The target is a barstar (barnase inhibitor) domain-containing protein from Flavobacteriales, possibly just one domain of it.

Target sequence: MYKTQIDCSEINSKLDFMRAMDKAFVFPPYFGENWGALSECMRDMYWINDSEIVLEIKESNLLIGKLKFEIIAFFEDLRSYLNRSDNQSETSKHFDFVLID

Starting antibody Fv, with each chain numbered sequentially: VH: EVQLVESGGGLVQPGRSLRLSCAASGFTFRRHIMHWVRQAPGKGLEWVSGIFKRGSYTGYADSVKGRFTISRDNAKNSLYLQMNSLRAEDTALYYCAKTIHIPGSKYPAFDVWGQGTMVTVSS VL: DIQMTQSPSSVSASVGDRVTITCRATQGISNYLAWYQQKPGKAPKLLIYAASTLQSGVPSRFSGSGSGTDFTLTISSLQPEDFATYYCQQLYSLPFTFGGGTKVEIK

In silico complex, binder last:
């Protein structure tokens, strides 16, 4: 199981979030700090051998406004994509995220 | 067998547009990052553009940014390059290339190339 | 952007010679470097990836070394089919820039 975390007390912008995700998942060096690049990396995670992936989101109540909506929507869409039963031939990953306050 | 076949090149006047295509076969196209690389006559290789597996992340060389658009159709195993506002310095042989796939590796070298399609921009 | 400086721009050599080509990056790129061979009228062919890993089907006389900013391609005993132009490419960050090329010519 690959278990990692991000801390929302350190996230004040989209760029902060992208950097936190890069650190948590150790993205390829050519990762771009934008939603499209994040989506490409997270929908595949080909450099991670584990099949079970859990992201802990600490201090999630410190996220507000449009940024909070975008982050939560991203993780909800990602979980839905990776965990659907007909997606097993595309990837063998199961993903969840947990809010820890 | 793995093949990449480019098409759509030709002779055009400056300011005009062309659309290049690259047909892929012999591998799972949707699982690979794809690239366009060009080579002007008698010159070296220049990376032009790249597009990630789902098309959600693209990159461009500064020399073509804003004028060229890379796209892919994973259902048709095809890669495209829309080239607008063409200039004389865009004259080159345009190659399509695929990224190597090594399980568990982040490494993106270009292991298979097409034969290229020639674009000539001249008055 | 990361620039790649390749040297020499050309080398004249005889069959059996040891040939060394260098490539330098403007910043650290770890081992994210590939080497390609290109013969006239042909597409480039991948020789080495990850700085030192030989691509399948490439003769063992080719070897790559280096990490960080300085990289070397070595041909231990030049063969007639090795007369070509060689390019390095950094694959650390977009844009994935190439070196200027090194033409290996018959002496």

All structures and binding effects described here come from computation, not from measurement.

Trial 1 combines VH Y57T with VL Y32F. VH Tyr57, in CDR-H2, hydrogen-bonds to the backbone of target Tyr30 and Gly32 and lies against Gly32 and Ala37, while VL Tyr32, in CDR-L1, rests on target Pro29. The pair is predicted to be severely damaging, and neither swap is kept. No reliable complex emerges. Threonine is probably too short to reach the backbone that tyrosine holds, but this trial cannot separate the swaps.

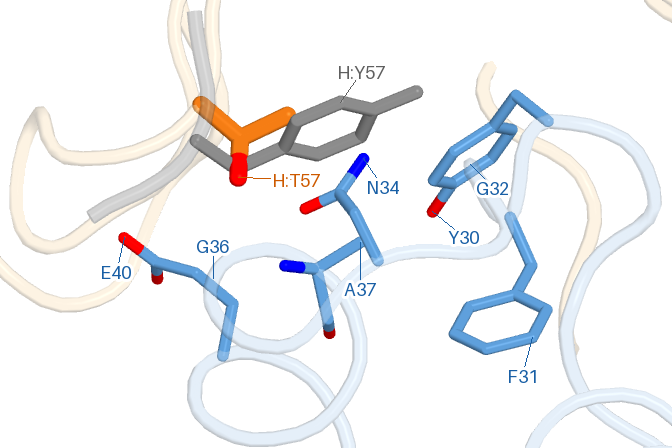
VH Y57T near target Tyr30, Gly32 and Ala37, with the old side chain gray, the new one orange and target residues blue. Only one of the repeated predictions is pictured each time, with dashes for its possible hydrogen bonds; the text counts only contacts that most of the models share.

Trial 2 makes VH S105D and K106I in CDR-H3. VH Ser105 only grazes target Tyr46. VH Lys106 hydrogen-bonds to the backbone of target Val26, contacts Phe27, Pro28 and Trp47, and bonds to Tyr30 through its own backbone. Computed binding goes down sharply, and both swaps are dropped. The binder's placement becomes uncertain. Isoleucine lacks lysine's reach and amino group, and aspartate adds negative charge against an acidic target, so either could be responsible.

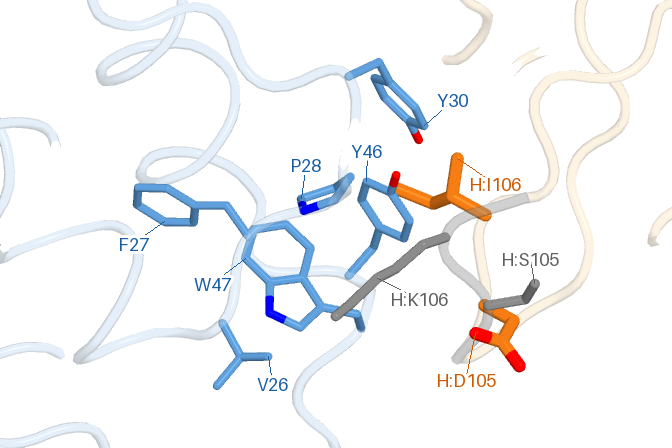
VH K106I and S105D, laid onto the earlier design's pose, with target Val26, Pro28, Tyr46 and Trp47.

Trial 3 pairs VH R30Y with VH Y57R. VH Arg30, in CDR-H1, forms a salt bridge with target Glu90, and VH Tyr57 holds the backbone of target Tyr30 and Gly32. This variant is far inferior by the score, so the starting design stands. The modelled arrangement is too doubtful to interpret, though removing a charge pair and an aromatic anchor together could plausibly loosen the interface.

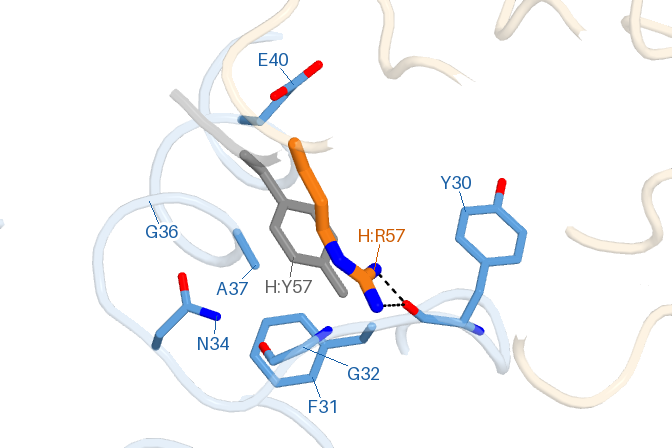
VH Y57R beside target Tyr30, Gly32 and Ala37.

Trial 4 tests VH R54F and VL S30R. VH Arg54, in CDR-H2, lies against target Arg43 and donates a backbone hydrogen bond to Glu40. VL Ser30, in CDR-L1, has no consistent contact. Predicted affinity rises, and this becomes the best design so far. VH Phe54 keeps the backbone bond and covers both Glu40 and Arg43, while VL Arg30 reaches target Pro29. Replacing one of two adjacent positive charges with a ring likely helps, although the VL swap may share the credit.

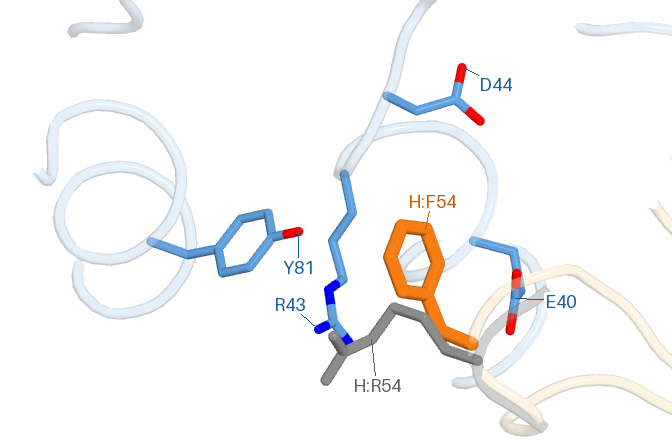
VH R54F with target Glu40, Arg43, Asp44 and Tyr81.

Trial 5 applies VH Y57R alone to that new design, replacing the tyrosine that bonds to target Tyr30 and Gly32. The swap is predicted to be deleterious and is discarded. VH Arg57 still bonds to the Tyr30 backbone and touches target Phe31 and Ala37, but lets go of Gly32. Elsewhere, VH Arg30 loses target Glu90, and VH Ser56 loses its bond to target Gly36. A flexible side chain seems a poor substitute for a rigid ring lying across exposed backbone.

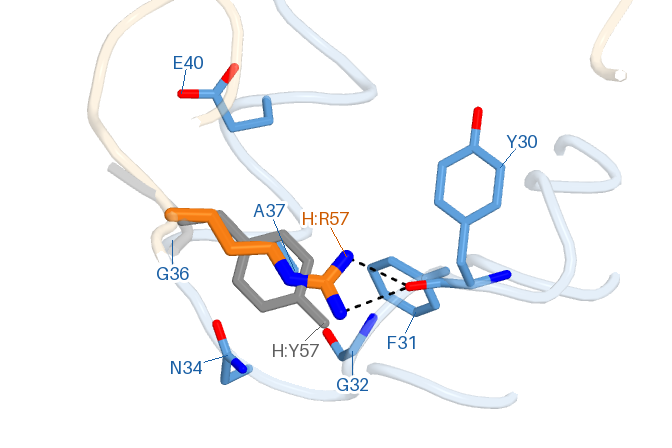
VH Y57R with target Tyr30, Phe31, Gly32 and Ala37.

Trial 6 introduces VH P108L in CDR-H3, where the proline sits against target Tyr30. Computed binding goes up, and the leucine joins the best design so far. VH Leu108 contacts the same tyrosine, and VH Tyr57 now also touches target Glu40. The gain belongs to this single swap. Leucine's longer hydrocarbon side chain probably covers the ring better, though removing proline may also let the loop settle differently.

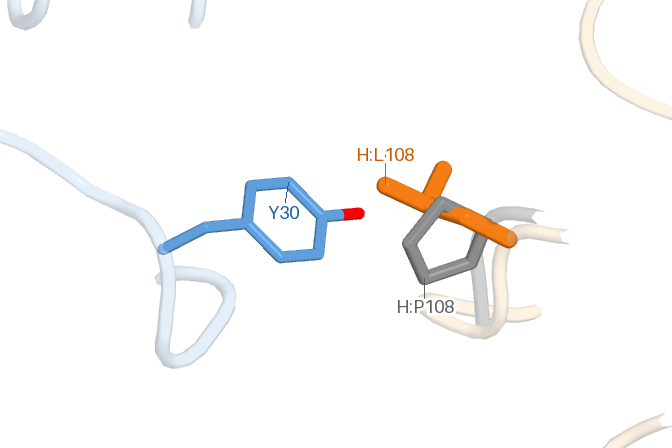
VH P108L next to target Tyr30.

Trial 7 makes VH G104A and L108I. VH Gly104, in CDR-H3, only brushes target Tyr46, Trp47 and Asn49, while VH Leu108 leans on target Tyr30. The combination is predicted to be neutral and is not carried forward. VH Ala104 makes contact with Asn49, and VH Ile108 stays on Tyr30. Unless opposing effects cancel, position 104 has room for a side chain and position 108 accepts either branched shape.

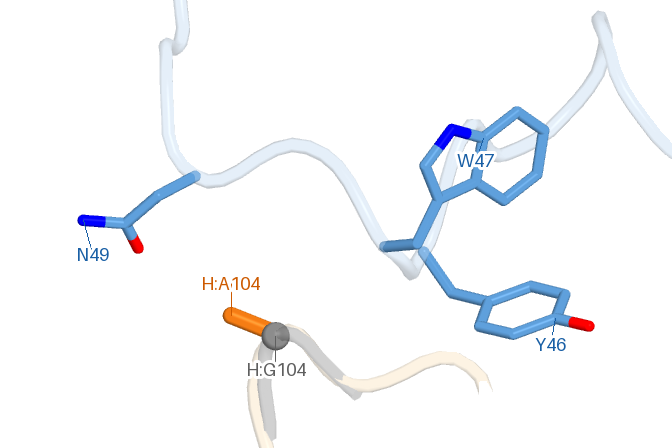
VH G104A near target Tyr46, Trp47 and Asn49.

Trial 8 combines VH R31Y and K53H. In the best design so far, VH Arg31, in CDR-H1, hydrogen-bonds to the backbone of target Ser89. VH Lys53, in CDR-H2, forms a salt bridge with target Asp44 and a backbone bond to Glu40. Predicted affinity falls, and the swaps are set aside. VH Tyr31 bonds to target Thr91 instead. VH His53 keeps the Glu40 bond and touches target Tyr46, but the salt bridge disappears. Histidine is shorter and mostly uncharged, so that loss is a likely cause.

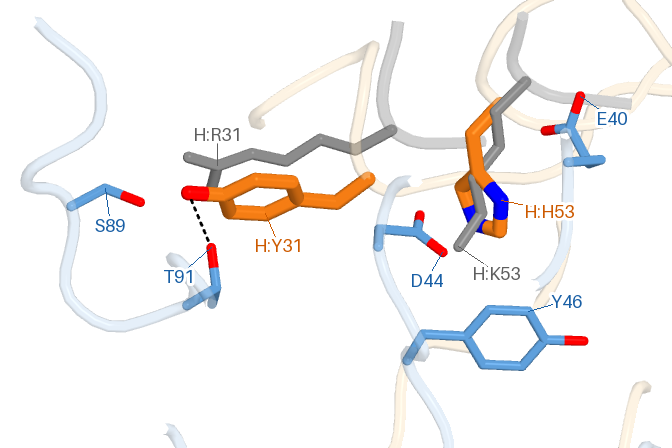
VH K53H and R31Y with target Glu40, Asp44, Tyr46, Ser89 and Thr91.

Trial 9 tests VH F52Y with VL Y92L. VH Phe52, in CDR-H2, contacts target Tyr30 and Glu40. VL Tyr92, in CDR-L3, rests on target Pro29 and shares a backbone-to-backbone hydrogen bond with Tyr30. The result is predicted to be strongly deleterious, and neither swap survives. VL Leu92 preserves the old contacts. VH Tyr52 gains a bond to the Tyr30 backbone, but VH Tyr57 loses its own, and VH Ser56 loses bonds to target Gly36 and Glu40. The added hydroxyl may compete with Tyr57, though losing the VL ring could matter too.

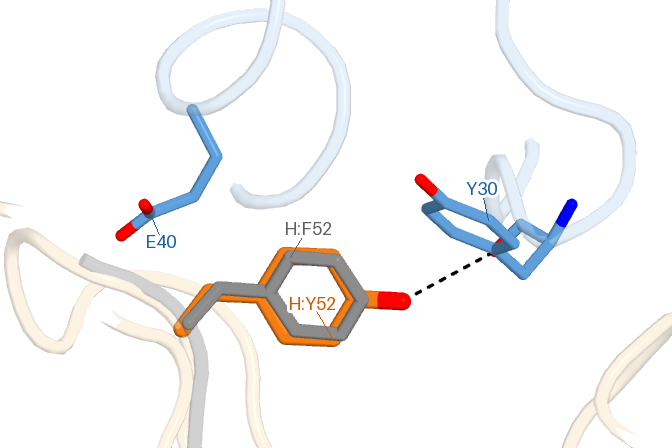
VH F52Y with target Tyr30 and Glu40.

Trial 10 makes VH S105N, at a serine that just skims target Tyr46 and Trp47. The swap is predicted to be tolerated, with no gain, so serine stays. VH Asn105 is equally distant from the target, which suggests that this position contributes little when it is small, polar and uncharged.

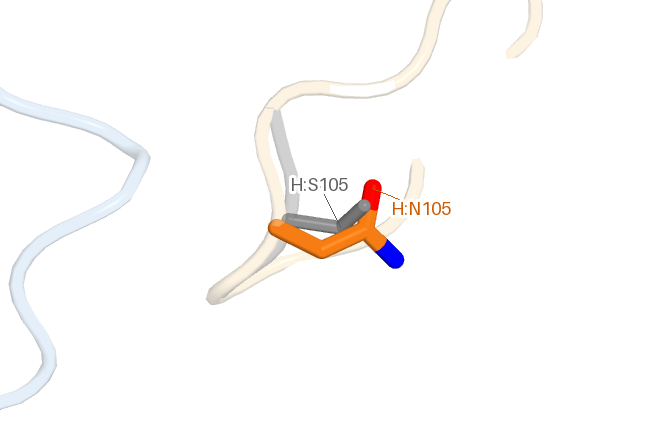
VH S105N, with no target residue near enough to be drawn.

Trial 11 pairs VH R31I with VL Y32F. VH Arg31 bonds to the backbone of target Ser89, and VL Tyr32 lies on target Pro29. Computed binding is essentially unchanged, and the best design so far remains. VH Ile31 finds no lasting partner, while VL Phe32 keeps Pro29, so the ring appears sufficient without its hydroxyl. This points to VH Y57T as the likelier problem in trial 1, although the surrounding design has since changed.

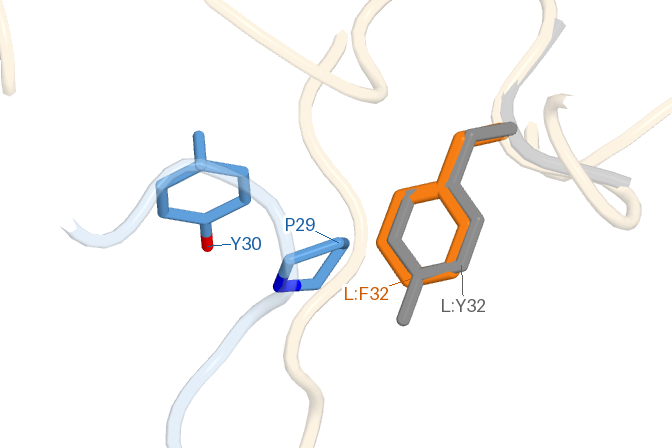
VL Y32F beside target Pro29 and Tyr30.

Trial 12 uses VH R31G to remove the side chain that bonds to target Ser89. This is predicted to be neutral, and arginine is retained. VH Gly31 makes no regular contact, so the bond seems dispensable. That strengthens the suspicion on VH K53H in trial 8, without excluding a cost from the bulky VH Tyr31.

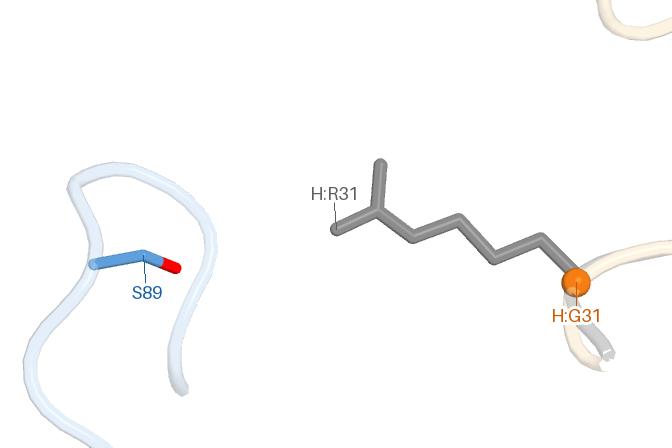
VH R31G near target Ser89.

Trial 13 combines VH F52Y and Y57S. VH Phe52 touches target Tyr30 and Glu40, while VH Tyr57 bonds to the Tyr30 and Gly32 backbone and covers Gly32, Ala37 and Glu40. Predicted affinity falls steeply, and both swaps are rejected. VH Tyr52 again bonds to the Tyr30 backbone, but VH Ser57 hardly reaches the target, and VH Ser56 loses its bond to target Gly36. The new hydroxyl apparently cannot make up for the missing ring and may itself be harmful.

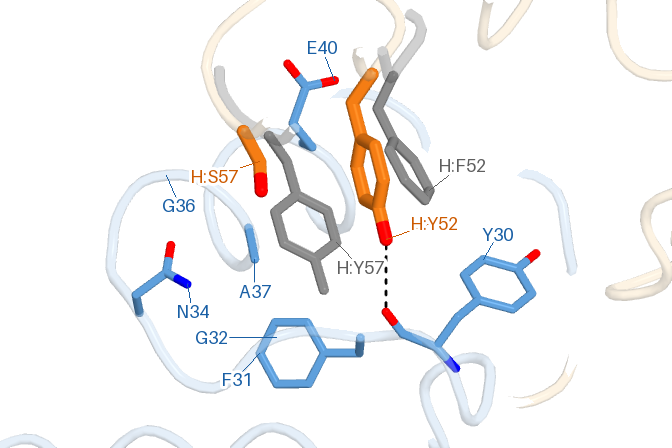
VH Y57S and F52Y with target Tyr30, Gly32, Ala37 and Glu40.

Trial 14 makes VH S56M and G104L. VH Ser56, in CDR-H2, touches target Gly36 and hydrogen-bonds to its backbone, and bonds to Glu40 through both side chain and backbone. VH Gly104 sits loosely near target Tyr46, Trp47 and Asn49. The pair is predicted to be advantageous, giving a new best design so far. VH Met56 keeps the backbone bond to Glu40 and stretches across Gly36, Glu40 and Arg43, while VH Leu104 contacts Asn49. Added nonpolar coverage probably outweighs serine's lost bonds, but neither swap is tested alone.

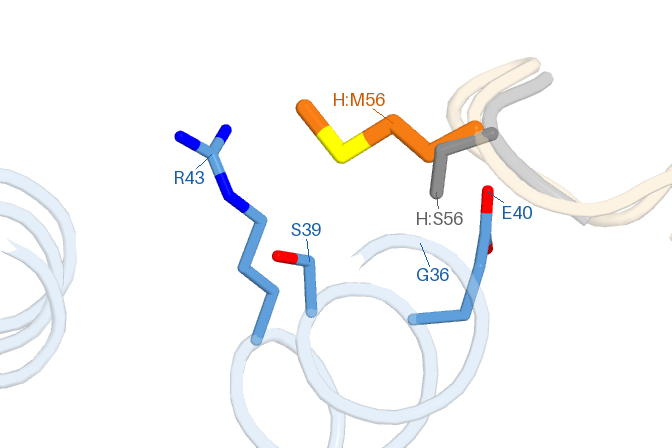
VH S56M with target Gly36, Ser39, Glu40 and Arg43.

Trial 15 tests VH Y57I and VL R30K. VH Tyr57 still holds the backbone of target Tyr30 and Gly32, whereas VL Arg30 by now only grazes target Pro29. The variant is inferior by the score and is not kept. VH Ile57 touches target Ala37 and Glu40 but has no hydroxyl for those backbone bonds. VL Lys30 has no stable contact, and VH Arg30 loses its salt bridge to target Glu90. Given the marginal VL contact, the missing tyrosine is the more probable cause.

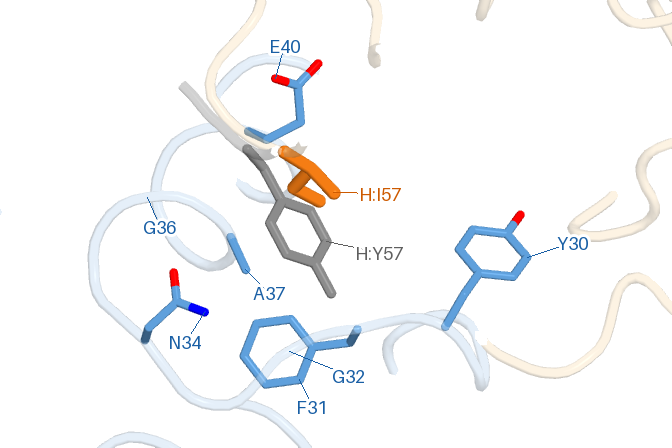
VH Y57I near target Tyr30, Gly32, Ala37 and Glu40.

Trial 16 makes VH Y57L and VL R30W, at the same tyrosine on the target backbone and the same arginine near Pro29. Computed binding goes down a long way, so both original residues stay. VH Leu57 contacts target Ala37 and Glu40 and gains a backbone bond to Glu40, yet abandons Tyr30 and Gly32. VL Trp30 does not engage, and the Glu90 salt bridge again breaks. Hydrophobic bulk seems unable to replace tyrosine, but the contacts do not explain why this loss exceeds the previous one.

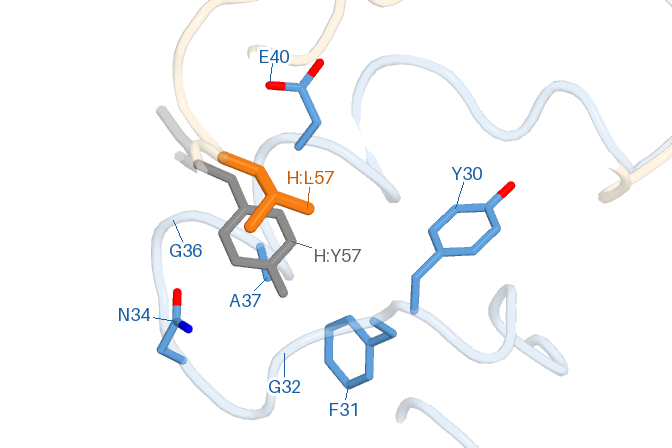
VH Y57L near target Tyr30, Gly32, Ala37 and Glu40.

Trial 17 combines VH F54I and G55P in CDR-H2. VH Phe54 and Gly55 both donate backbone hydrogen bonds to target Glu40, and Phe54 also covers Glu40 and Arg43. These swaps are predicted to be highly damaging and are discarded. No trustworthy binding arrangement is found. Proline has no backbone NH to donate and restricts the turn, making it the natural suspect, though the lost ring may contribute.

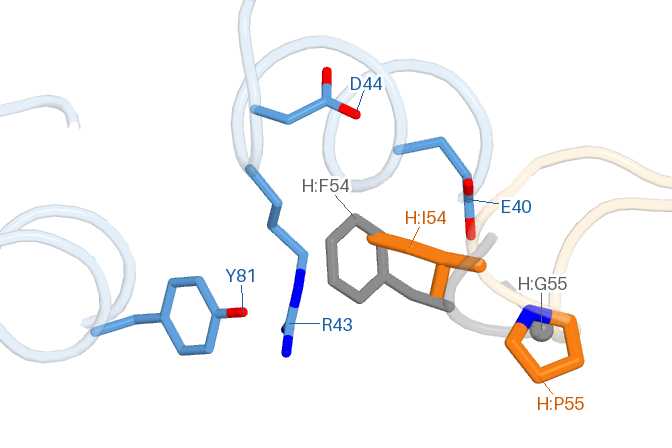
VH F54I and G55P with target Glu40, Arg43, Asp44 and Tyr81.

The overall best design is the one from trial 14, carrying VH R54F, S56M, G104L and P108L plus VL S30R. It is far superior to the start by the score, and its interface is modelled with confidence.

Final design: VH: EVQLVESGGGLVQPGRSLRLSCAASGFTFRRHIMHWVRQAPGKGLEWVSGIFKFGMYTGYADSVKGRFTISRDNAKNSLYLQMNSLRAEDTALYYCAKTIHIPLSKYLAFDVWGQGTMVTVSS VL: DIQMTQSPSSVSASVGDRVTITCRATQGIRNYLAWYQQKPGKAPKLLIYAASTLQSGVPSRFSGSGSGTDFTLTISSLQPEDFATYYCQQLYSLPFTFGGGTKVEIK

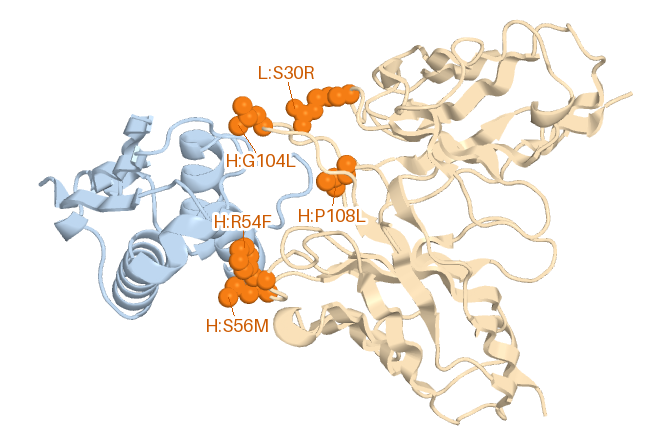
The whole final complex, with the target pale blue, the binder pale orange and side chains that differ from the start as orange spheres.

The predictions favor a binder that grips two features of this target. The first is the loop around target Pro29 and Tyr30. VH Tyr57 supplies both a ring and backbone-directed hydrogen bonds here, and every variant replacing it loses predicted affinity. VH Phe52, VH Leu108 and VL Phe96 give Tyr30 nonpolar neighbors, the rings of VL Tyr32 and Tyr92 meet Pro29, and the long VH Lys106 reaches the Val26 backbone.

The second is the helix bearing target Glu40. The backbone of VH residues 53 to 56 hydrogen-bonds to that glutamate, while VH Phe54 and Met56 lie over Glu40 and Arg43. The favored designs also keep positive charges at VH Lys53 for target Asp44 and VH Arg30 for target Glu90, and the best adds VH Leu104 against target Asn49.

VH positions 31 and 105 appear more forgiving, though not every substitution there is shown to be harmless. The predictions argue most clearly against replacing VH Tyr57. With less certainty, because these swaps come only in pairs, they also discourage a hydroxyl at VH 52, proline at VH 55, and removal of either VH Lys53 or VH Lys106.